# Minibinder variants against a SWIM-type domain-containing protein

The target is a SWIM-type domain-containing protein from Percomorphaceae.

Target sequence: MRSFLPAVAEQLFRDIQKTYQETSQIPNDLLIALKFVFGSCALQALDLVDQHSVTCLTSPSGRKAFQVTGGSGRLYTCFLSCHYCPCPAFAYSVLRRNEGLVCKHILAVYLSRAMAATQQEIVSDQQMSLLLSGTMDP

Starting binder sequence: PPPPTLGRRARHAFDLNDFRWILADAAQGGTAATDYFRKIRHSAASASELIAEGRRRIPQLEREGAEDERRMNQ

Co-folded model of the target and the binder:
């Protein structure tokens, strides 16, 4: 099993998934835990979840990408399989400075998946390949 | 009325938790909470301004939280 997140973050998402499946709510203690683990991007990601901003793109070959609509309307195509988002915060905070675990877009993807709240869209394998090559350059 | 959003609940819970820490620390003569929040906010606000903000905001947040809880239970 490959994980890009520390064990405490993985457990937090499992707790959120279980509680949400059982009650259709995320209790305040789990919201506060998101802030402790992910800092200021927790609130921004929760706003994106509220706005239904996360779409799961699936191709016939079974590959998946996640598109997140930012506050400006800009689309960011994220890949959980390789822990990547093209946004400037990911490049600066996660890749360059190694200070953040995620950007708000990736966090919103994890949250939306835990809540089964992603929008769904089918794309062709060709479209998926273009997304991968355009986002995953060397 | 619709239930409160995650963002509203989170902002509310985070602010209430933060301001309660600021006031509790100040009541014990400490500066750790205000030093921390001035630093992470990159703010010119003084410790006394943060304390005053907390005194004003906590009652508002408590009322809003009670209302949000009622709406979630409908």
């Amino acid at each position: 099993m490959r994980s890009f997140l520390p064990a405490v973050a993985e457990q937090l998402f499992r707790d959120i998934q279980k509680t949400y499946q059982e009650t259709s709510q995320i209790p305040n203690d789990l919201l506060i835990a998101l802030k402790f683990v992910f800092g200021s991007c927790a609130l921004q990601a929760l706003d994106l979840v509220d706005q239904h901003s996360v779409t799961c793109l699936t191709s016939p070959s079974g590959r998946k990408a996640f598109q997140v609509t930012g506050g400006s309307g800009r689309l960011y195509t994220c890949f959980l399989s390789c822990h990547y988002c093209p946004c400037p915060a990911f490049a600066y905070s996660v890749l360059r400075r190694n200070e953040g675990l995620v950007c708000k877009h990736i966090l919103a993807v994890y949250l939306s998946r835990a809540m089964a709240a992603t929008q769904q869209e089918i794309v062709s394998d060709q479209q998926m390949s273009l997304l991968l090559s355009g986002t995953m350059d060397p | 009325p619709p239930p409160p959003t995650l963002g509203r609940r989170a902002r509310h819970a985070f602010d209430l938790n933060d301001f309660r820490w600021i006031l509790a620390d100040a009541a014990q003569g400490g500066t750790a909470a205000t030093d921390y929040f001035r630093k992470i906010r990159h703010s010119a606000a003084s410790a006394s301004e943060l304390i005053a903000e907390g005194r004003r905001r906590i009652p508002q947040l408590e009322r809003e939280g009670a209302e949000d809880e009622r709406r979630m239970n409908q």

No experiment stands behind these structures or binding outcomes; all are predictions.

## Variant 1: Phe14Val

Binder Phe14, in helix 1, rests against target Leu31, Ile32, Lys35 and Leu43. Under Phe14Val, interaction with the target is predicted to be strongly disfavoured relative to the start, which remains the working design. No reliable bound arrangement emerges. In this sequence, the smaller valine may be unable to replace the ring's broad nonpolar contact.

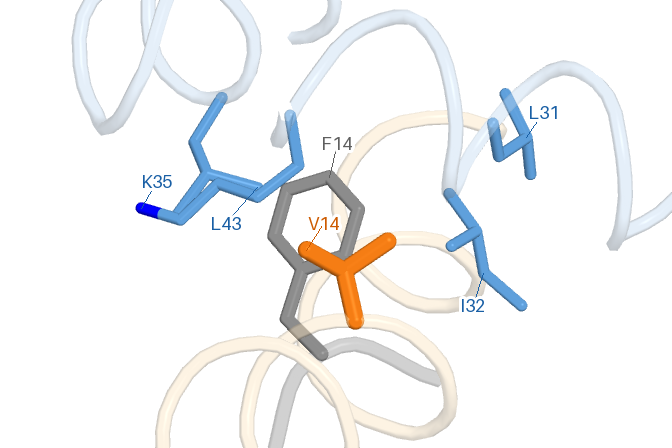
Phe14Val beside target Leu31, Ile32, Lys35 and Leu43, with the old side chain gray, the new one orange and target residues blue. These views use one predicted model apiece and draw its polar contacts as dashes; a bond that most other predictions lack is treated as absent in the text.

## Variant 2: Ala10Thr

Binder Ala10, in helix 1, grazes target Leu31, Leu43 and Leu46. The predicted effect of Ala10Thr on affinity is severely detrimental. The binder cannot be placed with confidence. Threonine's branched, polar side chain probably fits poorly among these leucines, and it suits a helix less well than alanine.

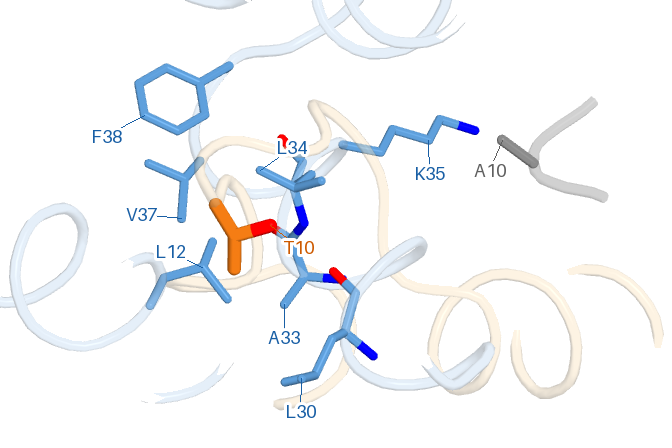
Ala10Thr laid onto the working design's pose, with target residues including Leu30, Ala33, Leu34 and Lys35.

## Variant 3: Gly65Leu

Binder Gly65, in helix 3, has no lasting contact with the target. The Gly65Leu variant is computed to bind more strongly than the working design, and replaces it. Leu65 only brushes target Asn28, which hardly explains the gain. A nonpolar side chain here may help the binder's own packing.

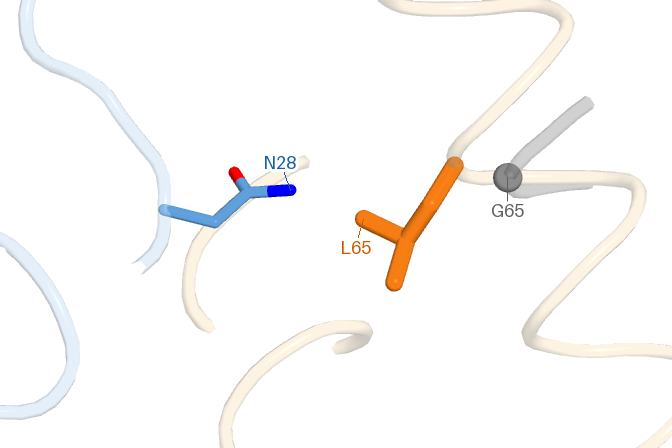
Gly65Leu with target Asn28.

## Variant 4: Gly54Ala

Binder Gly54, also in helix 3, has no regular partner on the target. After Gly54Ala, the binder is expected to bind about as before, so the edit is not kept. Alanine likewise stays out of the interface, which probably accounts for the indifference.

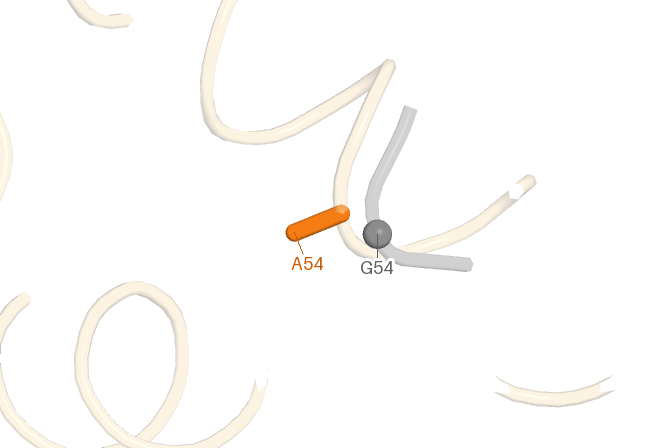
Gly54Ala, with no target residue near enough to draw.

## Variant 5: Arg9Leu

Binder Arg9, in helix 1, hydrogen-bonds to the target's Ile26 backbone and Asn28, and lies against its Leu31. The short version for Arg9Leu: much worse predicted binding.

Leu9 keeps only a glancing contact with target Leu31. Binder Leu6 gains packing against target Asp50, while binder Met72 loses its backbone hydrogen bond to target Gln25. Leucine's side chain cannot donate hydrogen bonds, so the loss of arginine's polar anchoring is the likely cause.

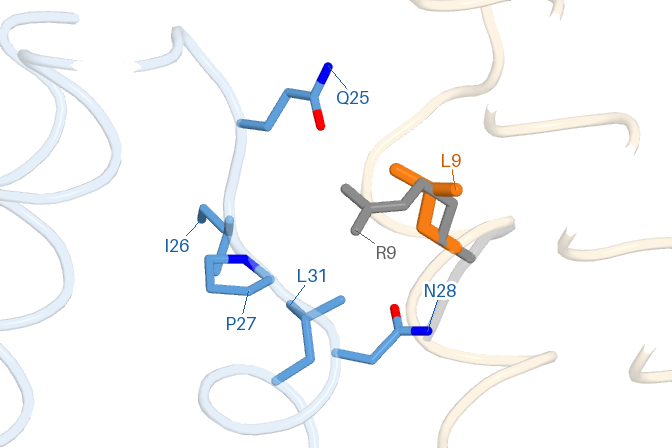
Arg9Leu with target Gln25, Ile26, Pro27, Asn28 and Leu31.

## Variant 6: Leu65Glu

Binder Leu65 sits in helix 3, just within reach of target Asn28. Under Leu65Glu, the modelled interaction is heavily disfavoured, and leucine stays. The complex has no dependable geometry. Since glutamate also forms helices readily, leucine's advantage here may owe more to its nonpolar character than to helix stabilisation.

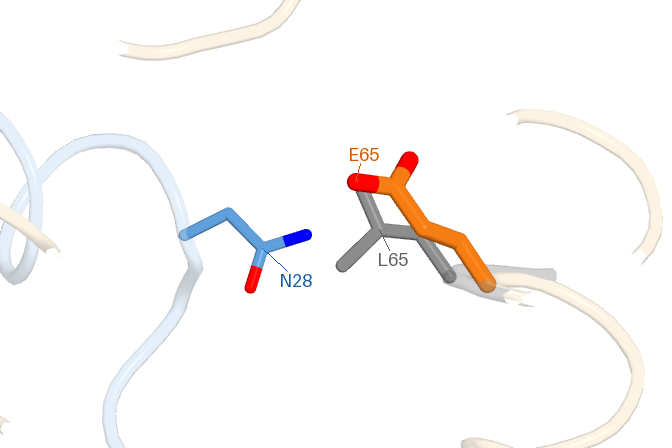
Leu65Glu overlaid on the working design's pose, with target Asn28.

## Variant 7: Phe14Val alongside Leu65

In the working design, which now carries Leu65, helix 1 residue Phe14 still meets target Leu31, Ile32, Lys35 and Leu43. The computed effect of Phe14Val on affinity is beneficial, and the edit is carried forward.

Val14 retains packing against target Ile32 and Lys35. Binder Ala10 now settles against target Leu31, while binder Asp18 loses its salt bridge to target Lys35. The smaller residue may let helix 1 seat differently. The same edit fares very badly with Gly65, so its value appears to depend on position 65, though the contacts do not show why.

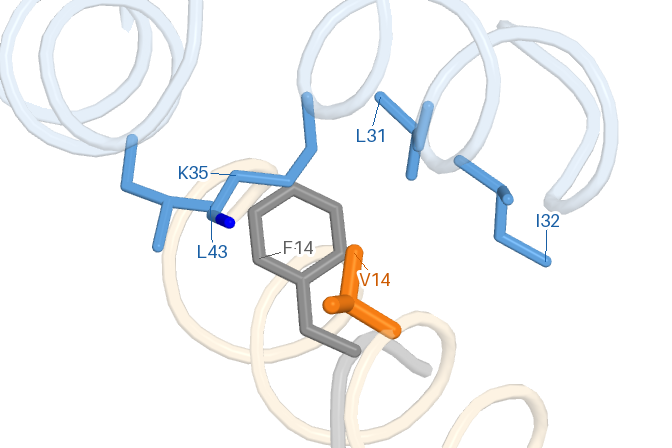
Phe14Val with target Leu31, Ile32, Lys35 and Leu43.

## Variant 8: Gln28Asn

Binder Gln28, in helix 1, does not consistently touch the target. The Gln28Asn variant is predicted to bind about as strongly as the working design and is set aside. The shorter amide finds no partner on the target either, so this conservative swap probably goes unfelt at the interface.

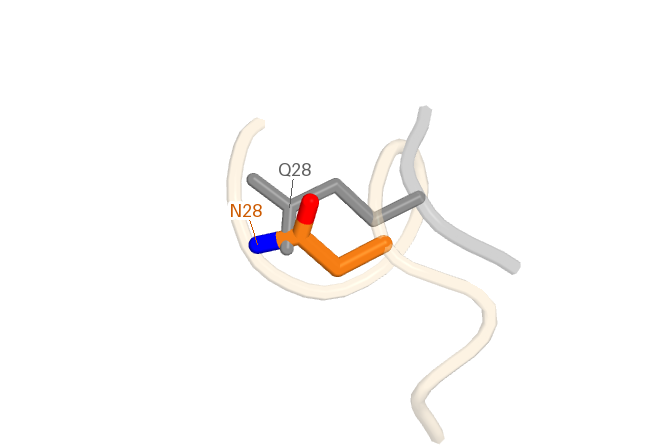
Binder edit Gln28Asn, with no target residue close enough to show.

## Variant 9: Leu6Val

Binder Leu6, at the start of helix 1, nestles among target Ile26, Leu46 and Met115, and its backbone hydrogen-bonds to target Asp50. After Leu6Val, the binder is expected to bind far more loosely. Its placement becomes uncertain. Valine is shorter and branches next to the backbone, so it may fail to reach into this nonpolar patch.

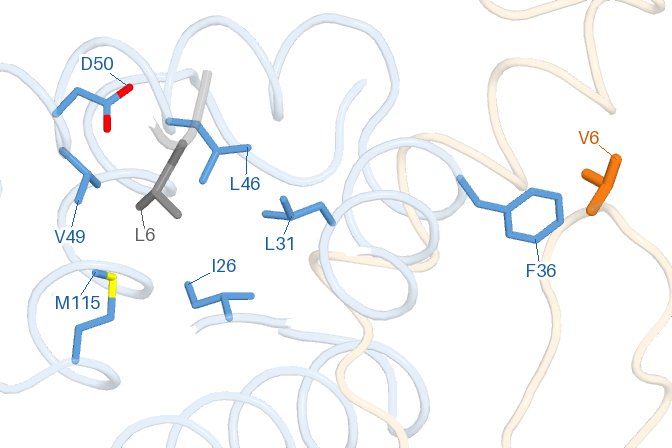
Leu6Val superimposed on the working design's pose, with target residues including Ile26, Leu46, Asp50 and Met115.

## Variant 10: Met72Asn

Binder Met72, near the end of helix 3, leans on target Gln25. In short, Met72Asn gives far worse predicted binding. No trustworthy pose is available to inspect. Methionine's long, flexible side chain may provide packing that the short, polar asparagine cannot.

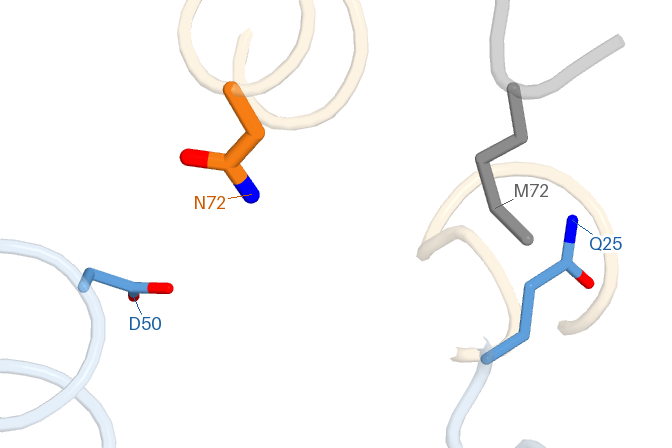
Met72Asn laid onto the working design's pose, with target Gln25 and Asp50.

## Variant 11: Ala13Leu

Binder Ala13, in helix 1, sits against target Asn28 and Ile32. Under Ala13Leu, interaction with the target is predicted to be disfavoured.

Leu13 keeps both partners and adds target Leu31, but binder Val14 and Asn17 both lose their packing against target Ile32. The extra bulk seems to gain its own contact by pushing its neighbours off the surface.

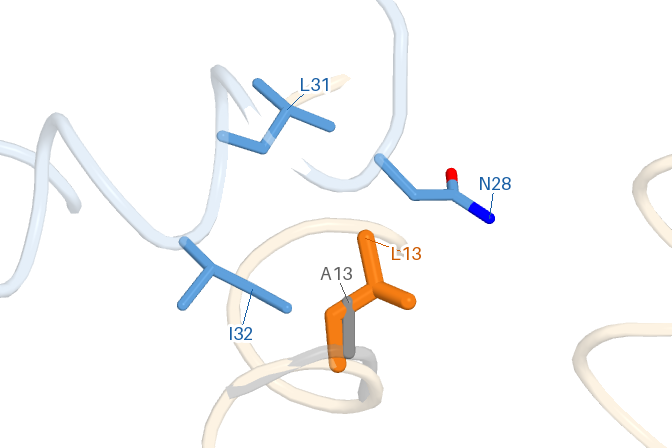
Ala13Leu with target Asn28, Leu31 and Ile32.

## Variant 12: Ala13Asp

The working design retains Ala13, with its methyl group against target Asn28 and Ile32. The expected effect of Ala13Asp on affinity is highly detrimental. No convincing complex results. Pressing a carboxylate against isoleucine would strip away water without offering a countercharge, and aspartate may also weaken helix 1.

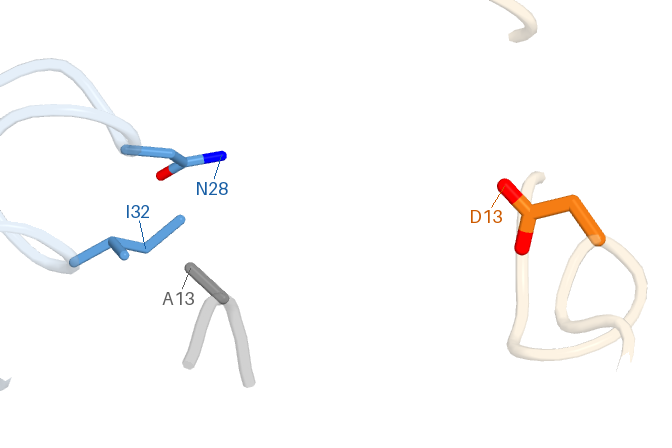
Ala13Asp overlaid on the working design's pose, with target Asn28 and Ile32.

## Variant 13: Ala10Leu

Binder Ala10, in helix 1, now rests on target Leu31. The Ala10Leu variant is modelled as binding much less strongly than the working design.

Leu10 reaches target Leu31, Lys35, Ala42, Leu43 and Leu46, while binder Val14 loses its packing against target Ile32. Together with the threonine result, this suggests that the helix seats best with a very small residue here. Touching more of the target need not mean fitting it better.

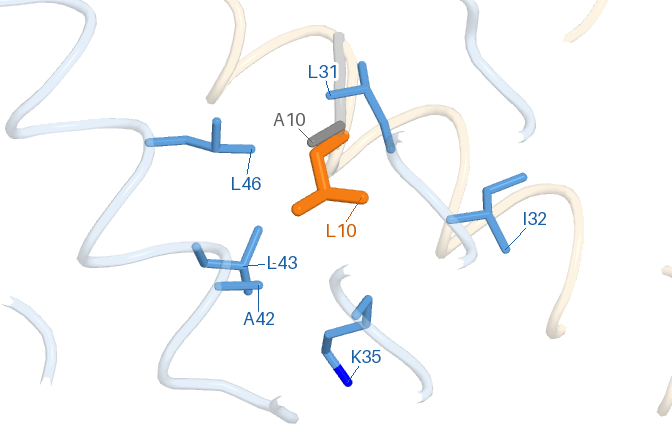
Ala10Leu with target Leu31, Ile32, Lys35, Ala42, Leu43 and Leu46.

## Variant 14: Leu6Asp

Binder Leu6 still holds the start of helix 1 against target Ile26, Leu46 and Met115, with its backbone bonded to target Asp50. The short version for Leu6Asp: much poorer computed binding. The bound position is unresolved. Aspartate is probably too short and too strongly hydrated for this patch, and target Asp50 may repel it.

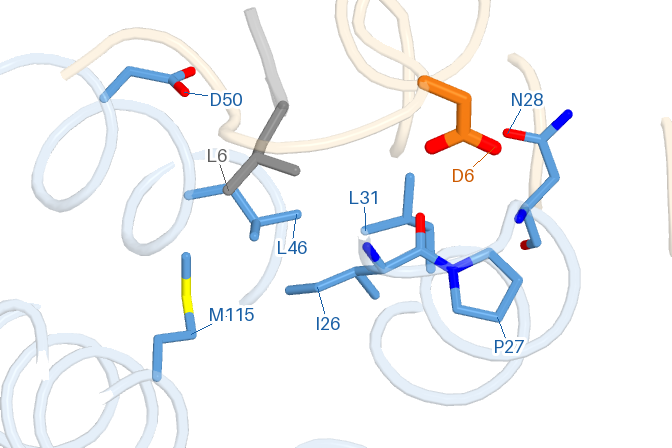
Leu6Asp superimposed on the working design's pose, with target residues including Ile26, Leu46, Asp50 and Met115.

## Variant 15: Ile40Asp

Binder Ile40, in helix 2, makes no persistent contact with the target. Under Ile40Asp, the modelled interaction is favoured, and the edit joins the working design.

Asp40 forms a salt bridge with target Lys35, whose pairing with binder Asp18 disappears with Phe14Val. Giving this lysine an acidic partner again, now from helix 2, is the likely source of the gain.

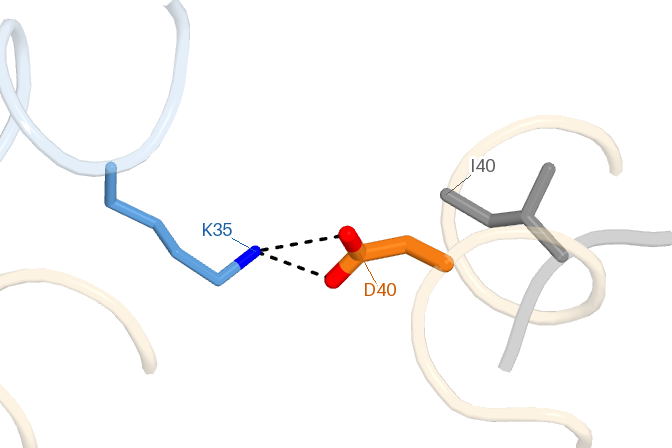
Ile40Asp with target Lys35.

## Variant 16: Leu6His

In helix 1, binder Leu6 contacts target Ile26, Leu46 and Met115 through its side chain and target Asp50 through its backbone. Essentially no effect on affinity is expected from Leu6His, and leucine is retained.

His6 preserves all these contacts and adds a hydrogen bond to target Asp50. Its ring reaches further than valine and, unlike aspartate, is often uncharged. The added bond may offset the cost of burying a more polar group.

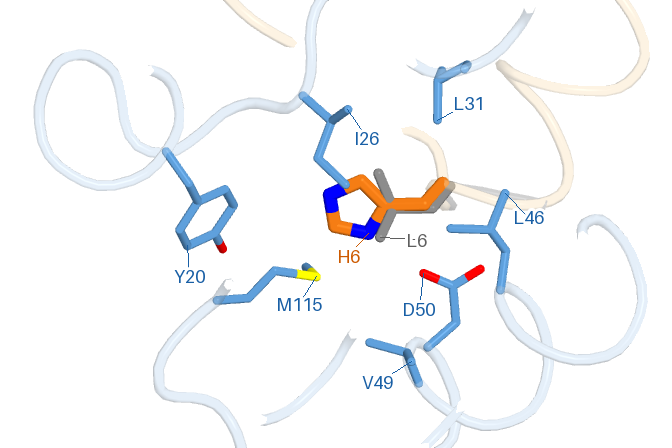
Leu6His with target residues including Ile26, Leu46, Asp50 and Met115.

## The design with Phe14Val, Ile40Asp and Gly65Leu

The best design overall is variant 15, which combines Phe14Val, Ile40Asp and Gly65Leu. Its predicted binding is far better than that of the start, and its interface is modelled with confidence.

Final binder sequence: PPPPTLGRRARHAVDLNDFRWILADAAQGGTAATDYFRKDRHSAASASELIAEGRRRIPQLERELAEDERRMNQ

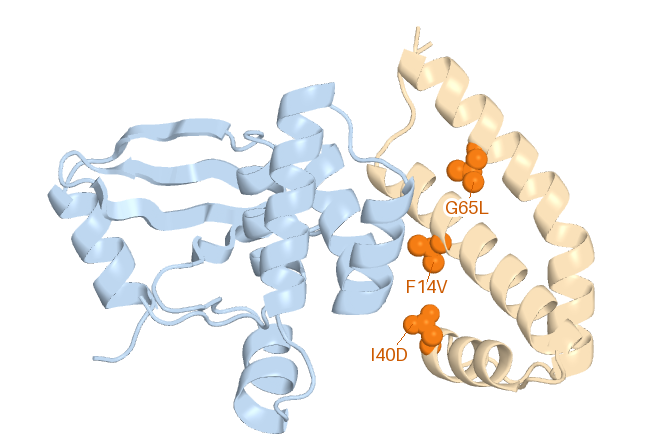
The whole final complex, with the target pale blue, the binder pale orange and side chains that differ from the start as orange spheres.

## What this target wants from a binder

The predictions favour an interface carried by binder helix 1. Position 6 needs enough reach to meet target Ile26, Leu46 and Met115, which leucine and histidine both provide. Position 9 favours arginine, hydrogen-bonded to target Ile26 and Asn28. Positions 10 and 13 favour alanine, close against target Leu31 and Ile32 respectively. At position 14, valine is preferred to phenylalanine with binder Leu65, and the reverse holds with Gly65.

Outside helix 1, the predictions favour aspartate at binder position 40 facing target Lys35, leucine at 65, and methionine at 72 against target Gln25.

Other modelled contacts are untested by edits: binder Thr5 and Gly7 meet target Asp50, binder Arg11 forms a salt bridge with target Asp47, and binder Asn17 and Tyr36 lie against target Ile32 and Phe36 respectively. Binder Arg41 places a like charge near target Lys35, a possible liability.

The predictions argue against enlarging the alanines at binder positions 10 and 13, introducing acidic residues at 6, 13 or 65, and using valine at 6, leucine at 9 or asparagine at 72.